Tuning an antibody against a bacterial DUF2158 protein

The target, a bacterial DUF2158 domain-containing protein: MAEIKVGDRVMLKSGGPVMTVNEINDNDVSCQWFEGSNIKGATFVKEVLKKYSSTVSGSGYSNFS

The starting antibody Fv: VH: QVQLVQSGAEVKKPGSSVKVSCKASGGSLINYGASWVRQAPGQGLEWMGWIVKILGYENYAQKFQGRVIITADESSNTAYMELNSLKSEDTAVYYCAKPRPEYTSPTTFTISQIGAIWGQGTMVTVSS VL: DIVLTQTPLSLPVSLGDQASISCRSSQSLLDSDGDTRLHWYLQKPGQSPKLLIYKVSNRFSGVPDRFSGSGSGTDFTLKISRVEAEDLGVYFCSQSLSIDSLTFGAGTKLELK

This is the structural model for those sequences.
């Protein structure tokens, strides 16, 4: 729903690591994230991603958008 | 074709600071990061630090901790290295370098600190 | 810090010779993902370093097949099957085992006899 942009933090709707969007080509979204001593990346279709947001105060539980 | 173009040579006095720029064309510096490496005359290569702006990551070699600041500006696609409290031992050529992704499939990759693309270098001379 | 020791420091050759340069690491460069994080660069006089070989044996784009890398663990070798004039310069090995550390060997100068 909300437009995903380069630099946004996202995650898979099914769960997984919080990722940063590094490139968008039409419906293909390239993401990257830290995994140990490595930076990993992968491309996903937009429909499987949701925006990530965290709440500083509240239930101690991150909201996904 | 990604290219890295650095700012021109500088002559500095001991105790001052220098800020070297590294502008990328044909690709983004924020996606895969930028490293800074220096080389004193007749000497080997010495890593200074790395920034991966899009991940909010930066780190510095212990030798330079507290004297070096590495930044990147997305709007100008430029990375910067500022070295403070200059000494004569800081006379060197300063390089920026950028890794490329290593694809393991058409849609997956890994990035490591491999200097695949280098700037032309910036000579900084520190003399009294 | 991971120390990389290159030998020899100077390697005089004639054009057409085979050349071999050694790099020894103070610890294993095998990463948890199964990759070995050892790389080779060439710096020609007055130029920036250029990547030749990454992760032990992978030739970077545009690097001729006369360059080959081998090794594992702590011992690594760069070979040039037939040295050409454009191959002269200083060769550096480098390690990138951690995102917060990068070190280089002292270099091996490949030069004409």
């Amino acid at each position: 729903m909300a437009e995903i942009k380069v630099g946004d933090r996202v995650m898979l709707k099914s769960g997984g690591p919080v990722m940063t969007v590094n490139e968008i080509n039409d419906n293909d979204v390239s993401c990257q994230w830290f995994e140990g001593s490595n930076i990993k990346g992968a491309t996903f279709v937009k429909e499987v991603l949701k925006k990530y947001s965290s709440t500083v105060s509240g239930s101690g539980y991150s909201n996904f958008s | 074709q990604v290219q890295l173009v650095q700012s021109g040579a500088e002559v500095k006095k001991p105790g001052s600071s220098v800020k070297v720029s590294c502008k990328a064309s044909g690709g983004s510096l924020i996606n895969y990061g930028a490293s800074w490496v220096r080389q004193a005359p007749g000497q080997g290569l010495e890593w200074m630090g790395w920034i991966v702006k899009i991940l909010g990551y930066e780190n510095y070699a212990q030798k330079f901790q507290g004297r070096v600041i590495i930044t990147a500006d997305e709007s100008s696609n430029t990375a910067y290295m500022e070295l403070n409290s200059l000494k004569s031992e800081d006379t060197a050529v300063y390089y920026c370098a950028k890794p490329r992704p290593e694809y393991t499939s058409p849609t997956t990759f890994t990035i490591s600190q491999i200097g695949a693309i280098w700037g032309q270098g910036t000579m900084v001379t520190v003399s009294s | 810090d991971i120390v990389l020791t290159q030998t020899p420091l100077s390697l005089p050759v004639s054009l057409g010779d085979q050349a071999s340069i050694s790099c020894r690491s103070s610890q294993s460069l095998l990463d948890s993902d199964g990759d070995t994080r050892l790389h080779w660069y060439l710096q020609k006089p007055g130029q920036s370093p250029k990547l030749l070989i990454y992760k032990v044996s992978n030739r970077f784009s545009g690097v001729p097949d006369r360059f080959s890398g081998s090794g594992s663990g702590t011992d690594f070798t760069l070979k040039i099957s037939r040295v050409e004039a454009e191959d002269l310069g200083v060769y550096f090995c480098s390690q990138s085992l951690s995102i917060d550390s990068l070190t280089f060997g002292a270099g091996t100068k490949l030069e004409l006899k």

The site covers target strand residues Thr20, Asn22, Gln32 to Glu35 and Asn38 to Thr43, plus a loop at Gly36 and Ser37. CDR-H3 pairs backbone to backbone with the last strand, while CDR-H2 rests on target Phe34 and Ile39.

Antibody residues are marked VH or VL and numbered sequentially along each chain; unmarked residues are the target's. All structures and binding outcomes here come from computation, not measurement.

What happens with VL Leu97 to Trp, at a CDR-L3 position that only grazes Ser37?

Prediction: Binding is essentially unchanged, and the starting design remains the current lead. Tryptophan also just brushes Ser37, so its bulk apparently goes unused. VH Thr107 loses its packing against Thr43.

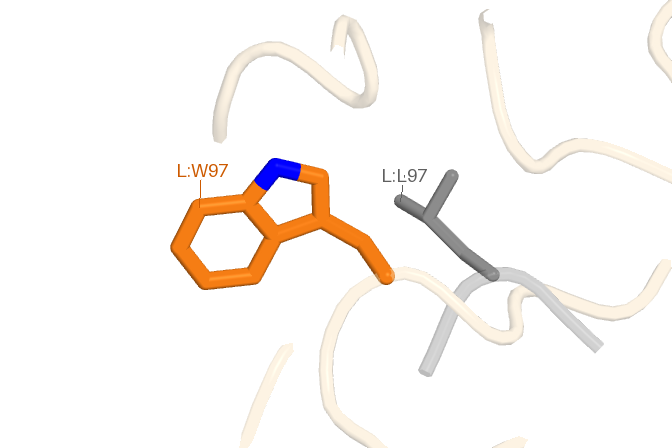
VL Leu97 to Trp, with the old side chain gray and the new one orange; target residues, blue in other close-ups, are too distant to appear. In every panel, a dashed line is a polar contact in that particular model; the text counts only contacts that most of the models share.

What about VH Leu55 to Ile, VH Phe109 to Ile and VH Ile111 to Pro together? The first touches Gln32, Phe34 and Ile39; the others pair with the backbones of Gly41 and Ile39, respectively.

Prediction: The mutant ranks far lower, with no reliable bound structure. Proline lacks the amide hydrogen used in strand pairing, which may contribute.

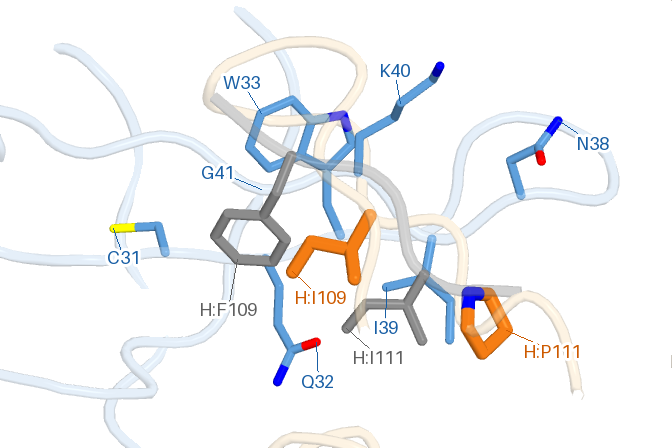
VH Phe109 to Ile and VH Ile111 to Pro, overlaid on the earlier pose beside Ile39 and Gly41.

How does VH Leu55 to Ile fare alone, against Gln32, Phe34 and Ile39?

Prediction: The swap is expected to reduce affinity. Isoleucine touches the same residues, so the contacts do not explain the loss.

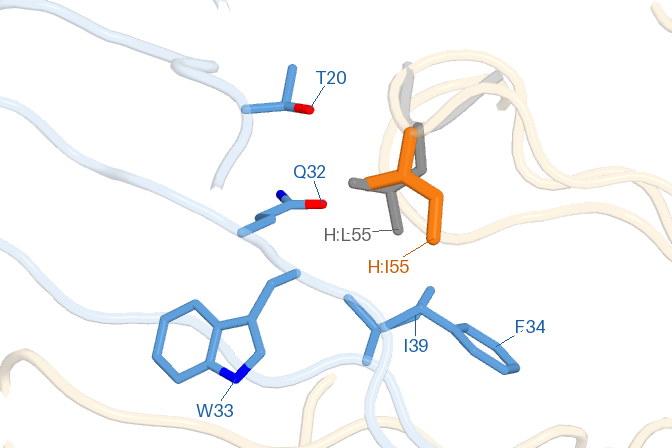
VH Leu55 to Ile near Gln32, Phe34 and Ile39, with the old binder overlaid on the new pose.

What follows from VH Phe109 to Pro, VH Thr110 to Val and VL Ile99 to Tyr? The phenylalanine pairs with Gly41, the threonine skims Ile39 and Lys40, and the isoleucine meets Phe34 and Ser37.

Prediction: This is a much poorer predicted binder, without a dependable pose. Proline may again disrupt strand pairing, though no swap is isolated.

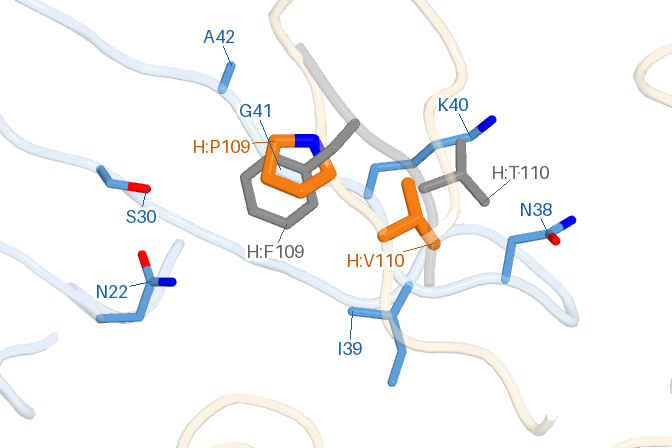
VH Phe109 to Pro and VH Thr110 to Val, overlaid on the earlier pose near Lys40 and Gly41.

And VH Phe109 to Leu alone, where the old residue lies against Gly41 and bonds to its backbone?

Prediction: The predicted effect is negative, and the pose becomes uncertain. Leucine offers the same backbone groups, suggesting that the ring matters. Glycine leaves an open surface that suits a flat aromatic.

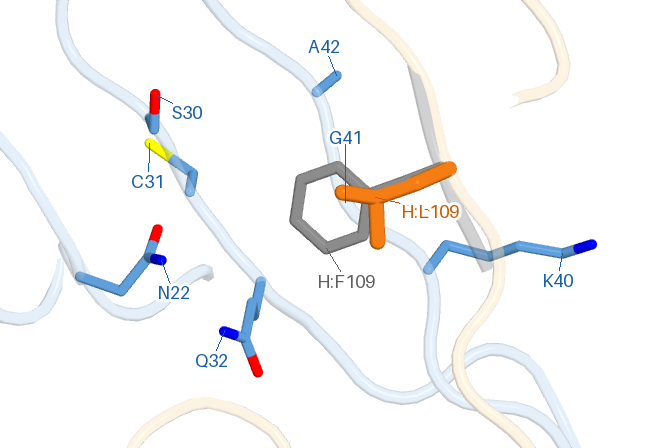
VH Phe109 to Leu beside Gln32 and Gly41.

What of VH Ile54 to Leu, VH Leu55 to Pro, VH Tyr57 to Asp and VH Phe109 to Arg? Between them, the originals cover Asn22, Gln32, Phe34, Ile39 and Gly41.

Prediction: The combination ranks lower and cannot be placed reliably. Trading rings for charges probably suits this largely nonpolar patch poorly.

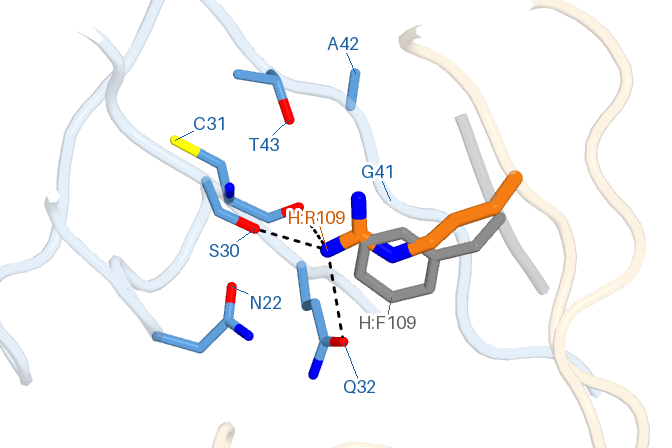
VH Phe109 to Arg near Gln32 and Gly41.

How do VH Asn31 to Thr, VH Ile54 to Val and VH Ile111 to Pro work together? The first two contact Asn22, and the third pairs with Ile39.

Prediction: They are predicted to weaken binding greatly. No convincing complex emerges, and proline in the pairing strand is again a suspect.

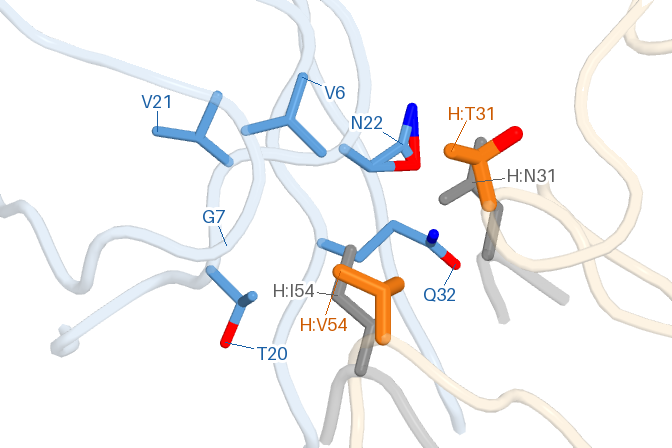
VH Ile54 to Val and VH Asn31 to Thr around Asn22.

What does VH Tyr57 to Ile do, where the tyrosine leans on Phe34?

Prediction: It gives a poorer predicted binder with an unresolved pose. Phe34 may prefer another ring to a merely hydrophobic neighbor.

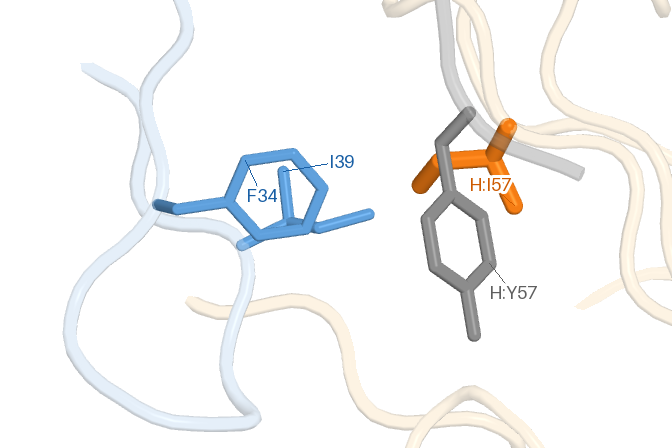
VH Tyr57 to Ile beside Phe34 and Ile39.

What about VH Ile54 to Met, VH Phe109 to Val and VH Ile111 to Thr, replacing residues on Asn22, Gly41 and Ile39, respectively?

Prediction: This mutant ranks lower, with no trustworthy pose. The smaller CDR-H3 side chains may cover the strand less well.

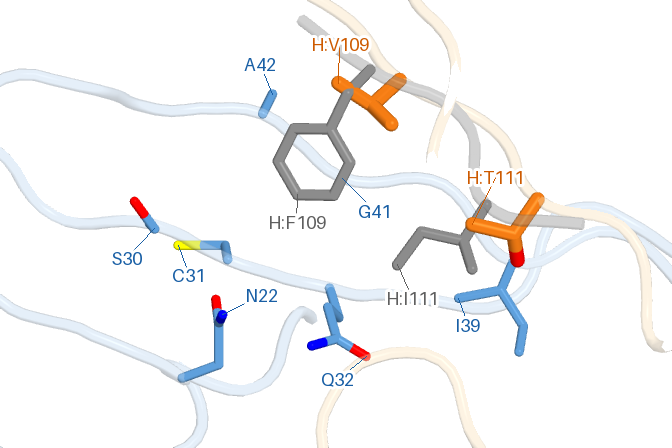
VH Phe109 to Val and VH Ile111 to Thr near Ile39 and Gly41.

What comes of VH Asn31 to Lys, VL Asp33 to Glu and VL Arg37 to Gln? In order, the originals bond to the Asn22 backbone, form a salt bridge with Lys40 and bond to Asn38.

Prediction: The set is expected to enhance affinity and becomes the current lead. Those bonds persist. The VH Lys31 backbone adds a hydrogen bond to Gln32, VL Glu33 and VH Ser112 bond to Asn38, and the VL Leu97 backbone bonds to Ser37. This richer network plausibly outweighs placing VL Glu33 near the like-charged Glu35, but no single swap can claim the gain.

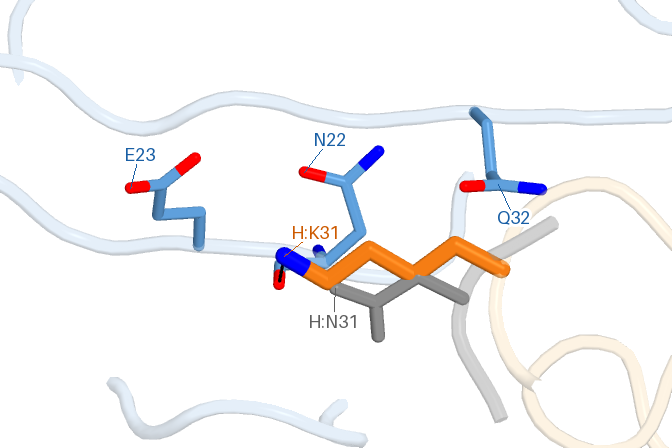
VH Asn31 to Lys beside Asn22, Glu23 and Gln32.

How does this lead respond to VH Tyr57 to Pro, VH Ile111 to Arg and VL Asp31 to Asn, whose old residues contact Phe34, Ile39 and Asn38, respectively?

Prediction: The predicted effect is strongly negative, leaving no credible pose. Losing a ring and putting charge beside Ile39 could both hurt.

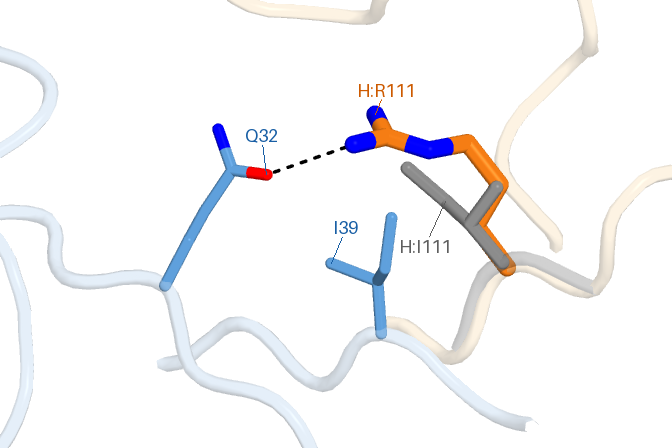
VH Ile111 to Arg near Gln32 and Ile39.

What about VH Leu55 to Thr, on the patch of Gln32, Phe34 and Ile39?

Prediction: It ranks about level and is not kept. Threonine trades Ile39 for Thr20, and VH Tyr32 settles against Gln32 and Ile39, perhaps compensating. Hydrogen bonds from VH Lys31 to Asn22 and VL Asp31 to Asn38 disappear. Threonine branches like isoleucine, so branching alone is unlikely to explain the earlier loss here.

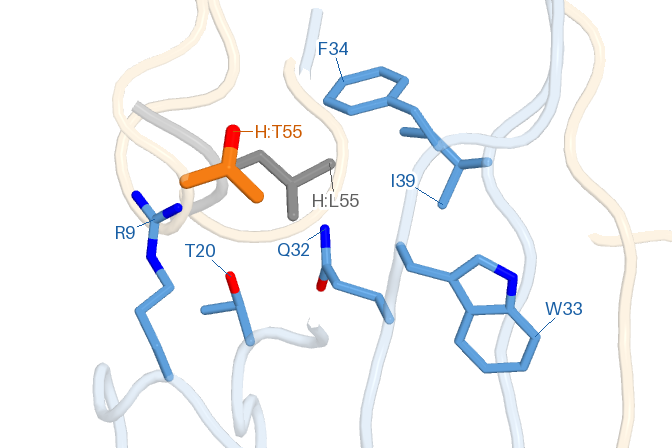
VH Leu55 to Thr among Thr20, Gln32, Phe34 and Ile39.

What is the effect of VH Phe109 to Tyr, at the ring lying over Gly41?

Prediction: The swap is predicted to strengthen binding and joins the current lead. Tyrosine preserves the Gly41 packing and backbone bond while adding packing and a hydrogen bond with Gln32. Keeping the ring and gaining a polar tip likely explains the benefit.

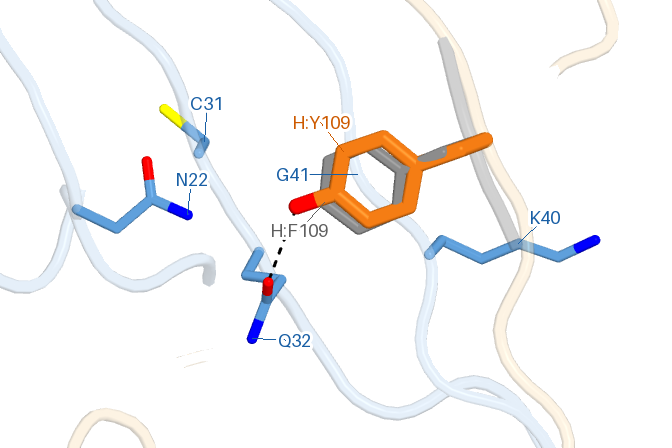
VH Phe109 to Tyr beside Gln32 and Gly41.

What happens with VH Ile54 to His, VH Tyr57 to Phe, VH Ser112 to Thr and VL Glu33 to Tyr? The VH residues contact Asn22, Phe34 and Asn38, respectively; the glutamate bonds to Asn38 and Lys40, close to Glu35.

Prediction: The mutant ranks higher and takes over as the current lead. VH His54 and VH Phe57 keep their partners, while VH Thr112 only grazes Asn38. VL Tyr33 gives up the glutamate's bonds to lie against Glu35 and Gly36. VL Asp35 bonds to Asn38, VL Ser96 replaces VL Leu97 in bonding to Ser37, and VH Trp50 leaves Ile39. Relief of charge repulsion may help, though the swaps are not tested separately.

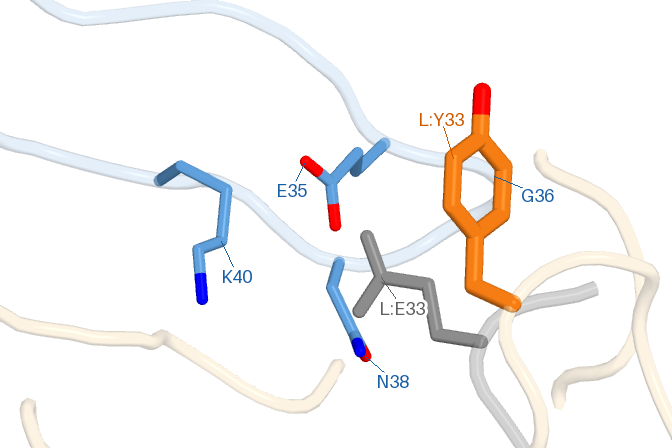
VL Glu33 to Tyr near Glu35, Gly36, Asn38 and Lys40.

What of VH Lys31 to Asn, VH Tyr109 to Phe, VL Tyr33 to Asp and VL Gln37 to Arg? These restore starting residues at positions now touching Gln32, Gly41, Glu35, Gly36 and Asn38.

Prediction: The set is expected to reduce affinity sharply. The pose shifts, and the Lys40 salt bridge returns, but the bonds to Gln32 and packing on Glu35 and Gly36 vanish. VH Trp50 also leaves Phe34, and VL Asp35 and VL Ser96 lose their bonds. The salt bridge apparently cannot make up the difference.

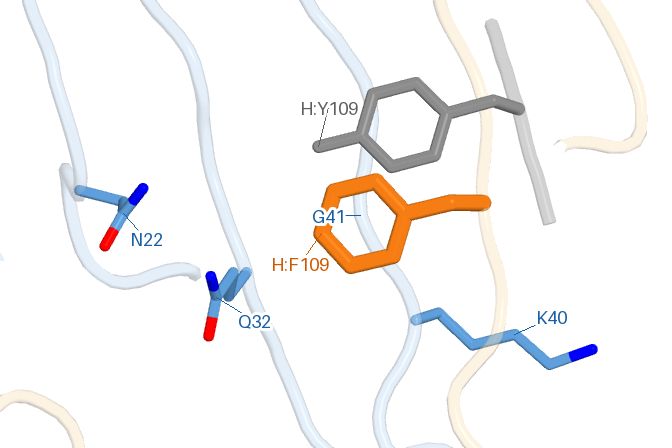
VH Tyr109 to Phe beside Gln32, Lys40 and Gly41.

The best design is therefore the lead from before that reversal, a far better predicted binder than the start, with a confidently modelled interface. It carries VH Lys31, VH His54, VH Phe57, VH Tyr109, VH Thr112, VL Tyr33 and VL Gln37.

Its sequence: VH: QVQLVQSGAEVKKPGSSVKVSCKASGGSLIKYGASWVRQAPGQGLEWMGWIVKHLGFENYAQKFQGRVIITADESSNTAYMELNSLKSEDTAVYYCAKPRPEYTSPTTYTITQIGAIWGQGTMVTVSS VL: DIVLTQTPLSLPVSLGDQASISCRSSQSLLDSYGDTQLHWYLQKPGQSPKLLIYKVSNRFSGVPDRFSGSGSGTDFTLKISRVEAEDLGVYFCSQSLSIDSLTFGAGTKLELK

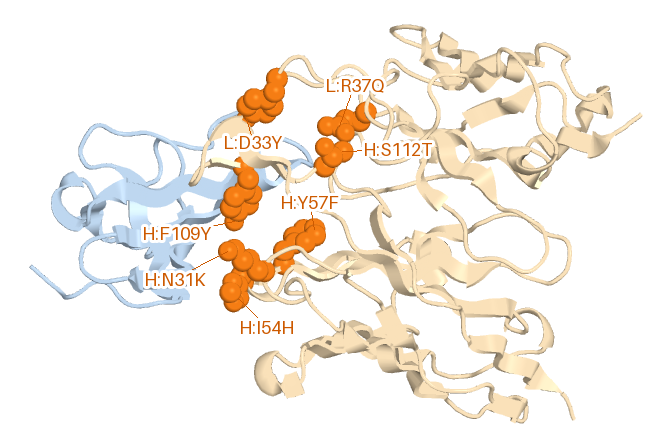
The final complex, with the target pale blue, the binder pale orange and side chains that differ from the start as orange spheres.

The predictions favor a CDR-H3 that pairs with Thr43, Gly41 and Ile39 through VH positions 107, 109 and 111, with tyrosine at VH 109 to reach Gln32 and isoleucine retained at VH 111. They favor an aromatic at VH 57 against Phe34, and leucine or threonine at VH 55. With support only from grouped swaps, they also favor lysine at VH 31, tyrosine at VL 33 and hydrogen-bonding partners for Asn38, such as VL Gln37. They argue against isoleucine at VH 55, losing the ring at VH 57 or VH 109, and, again from combinations, proline or arginine in the pairing strand.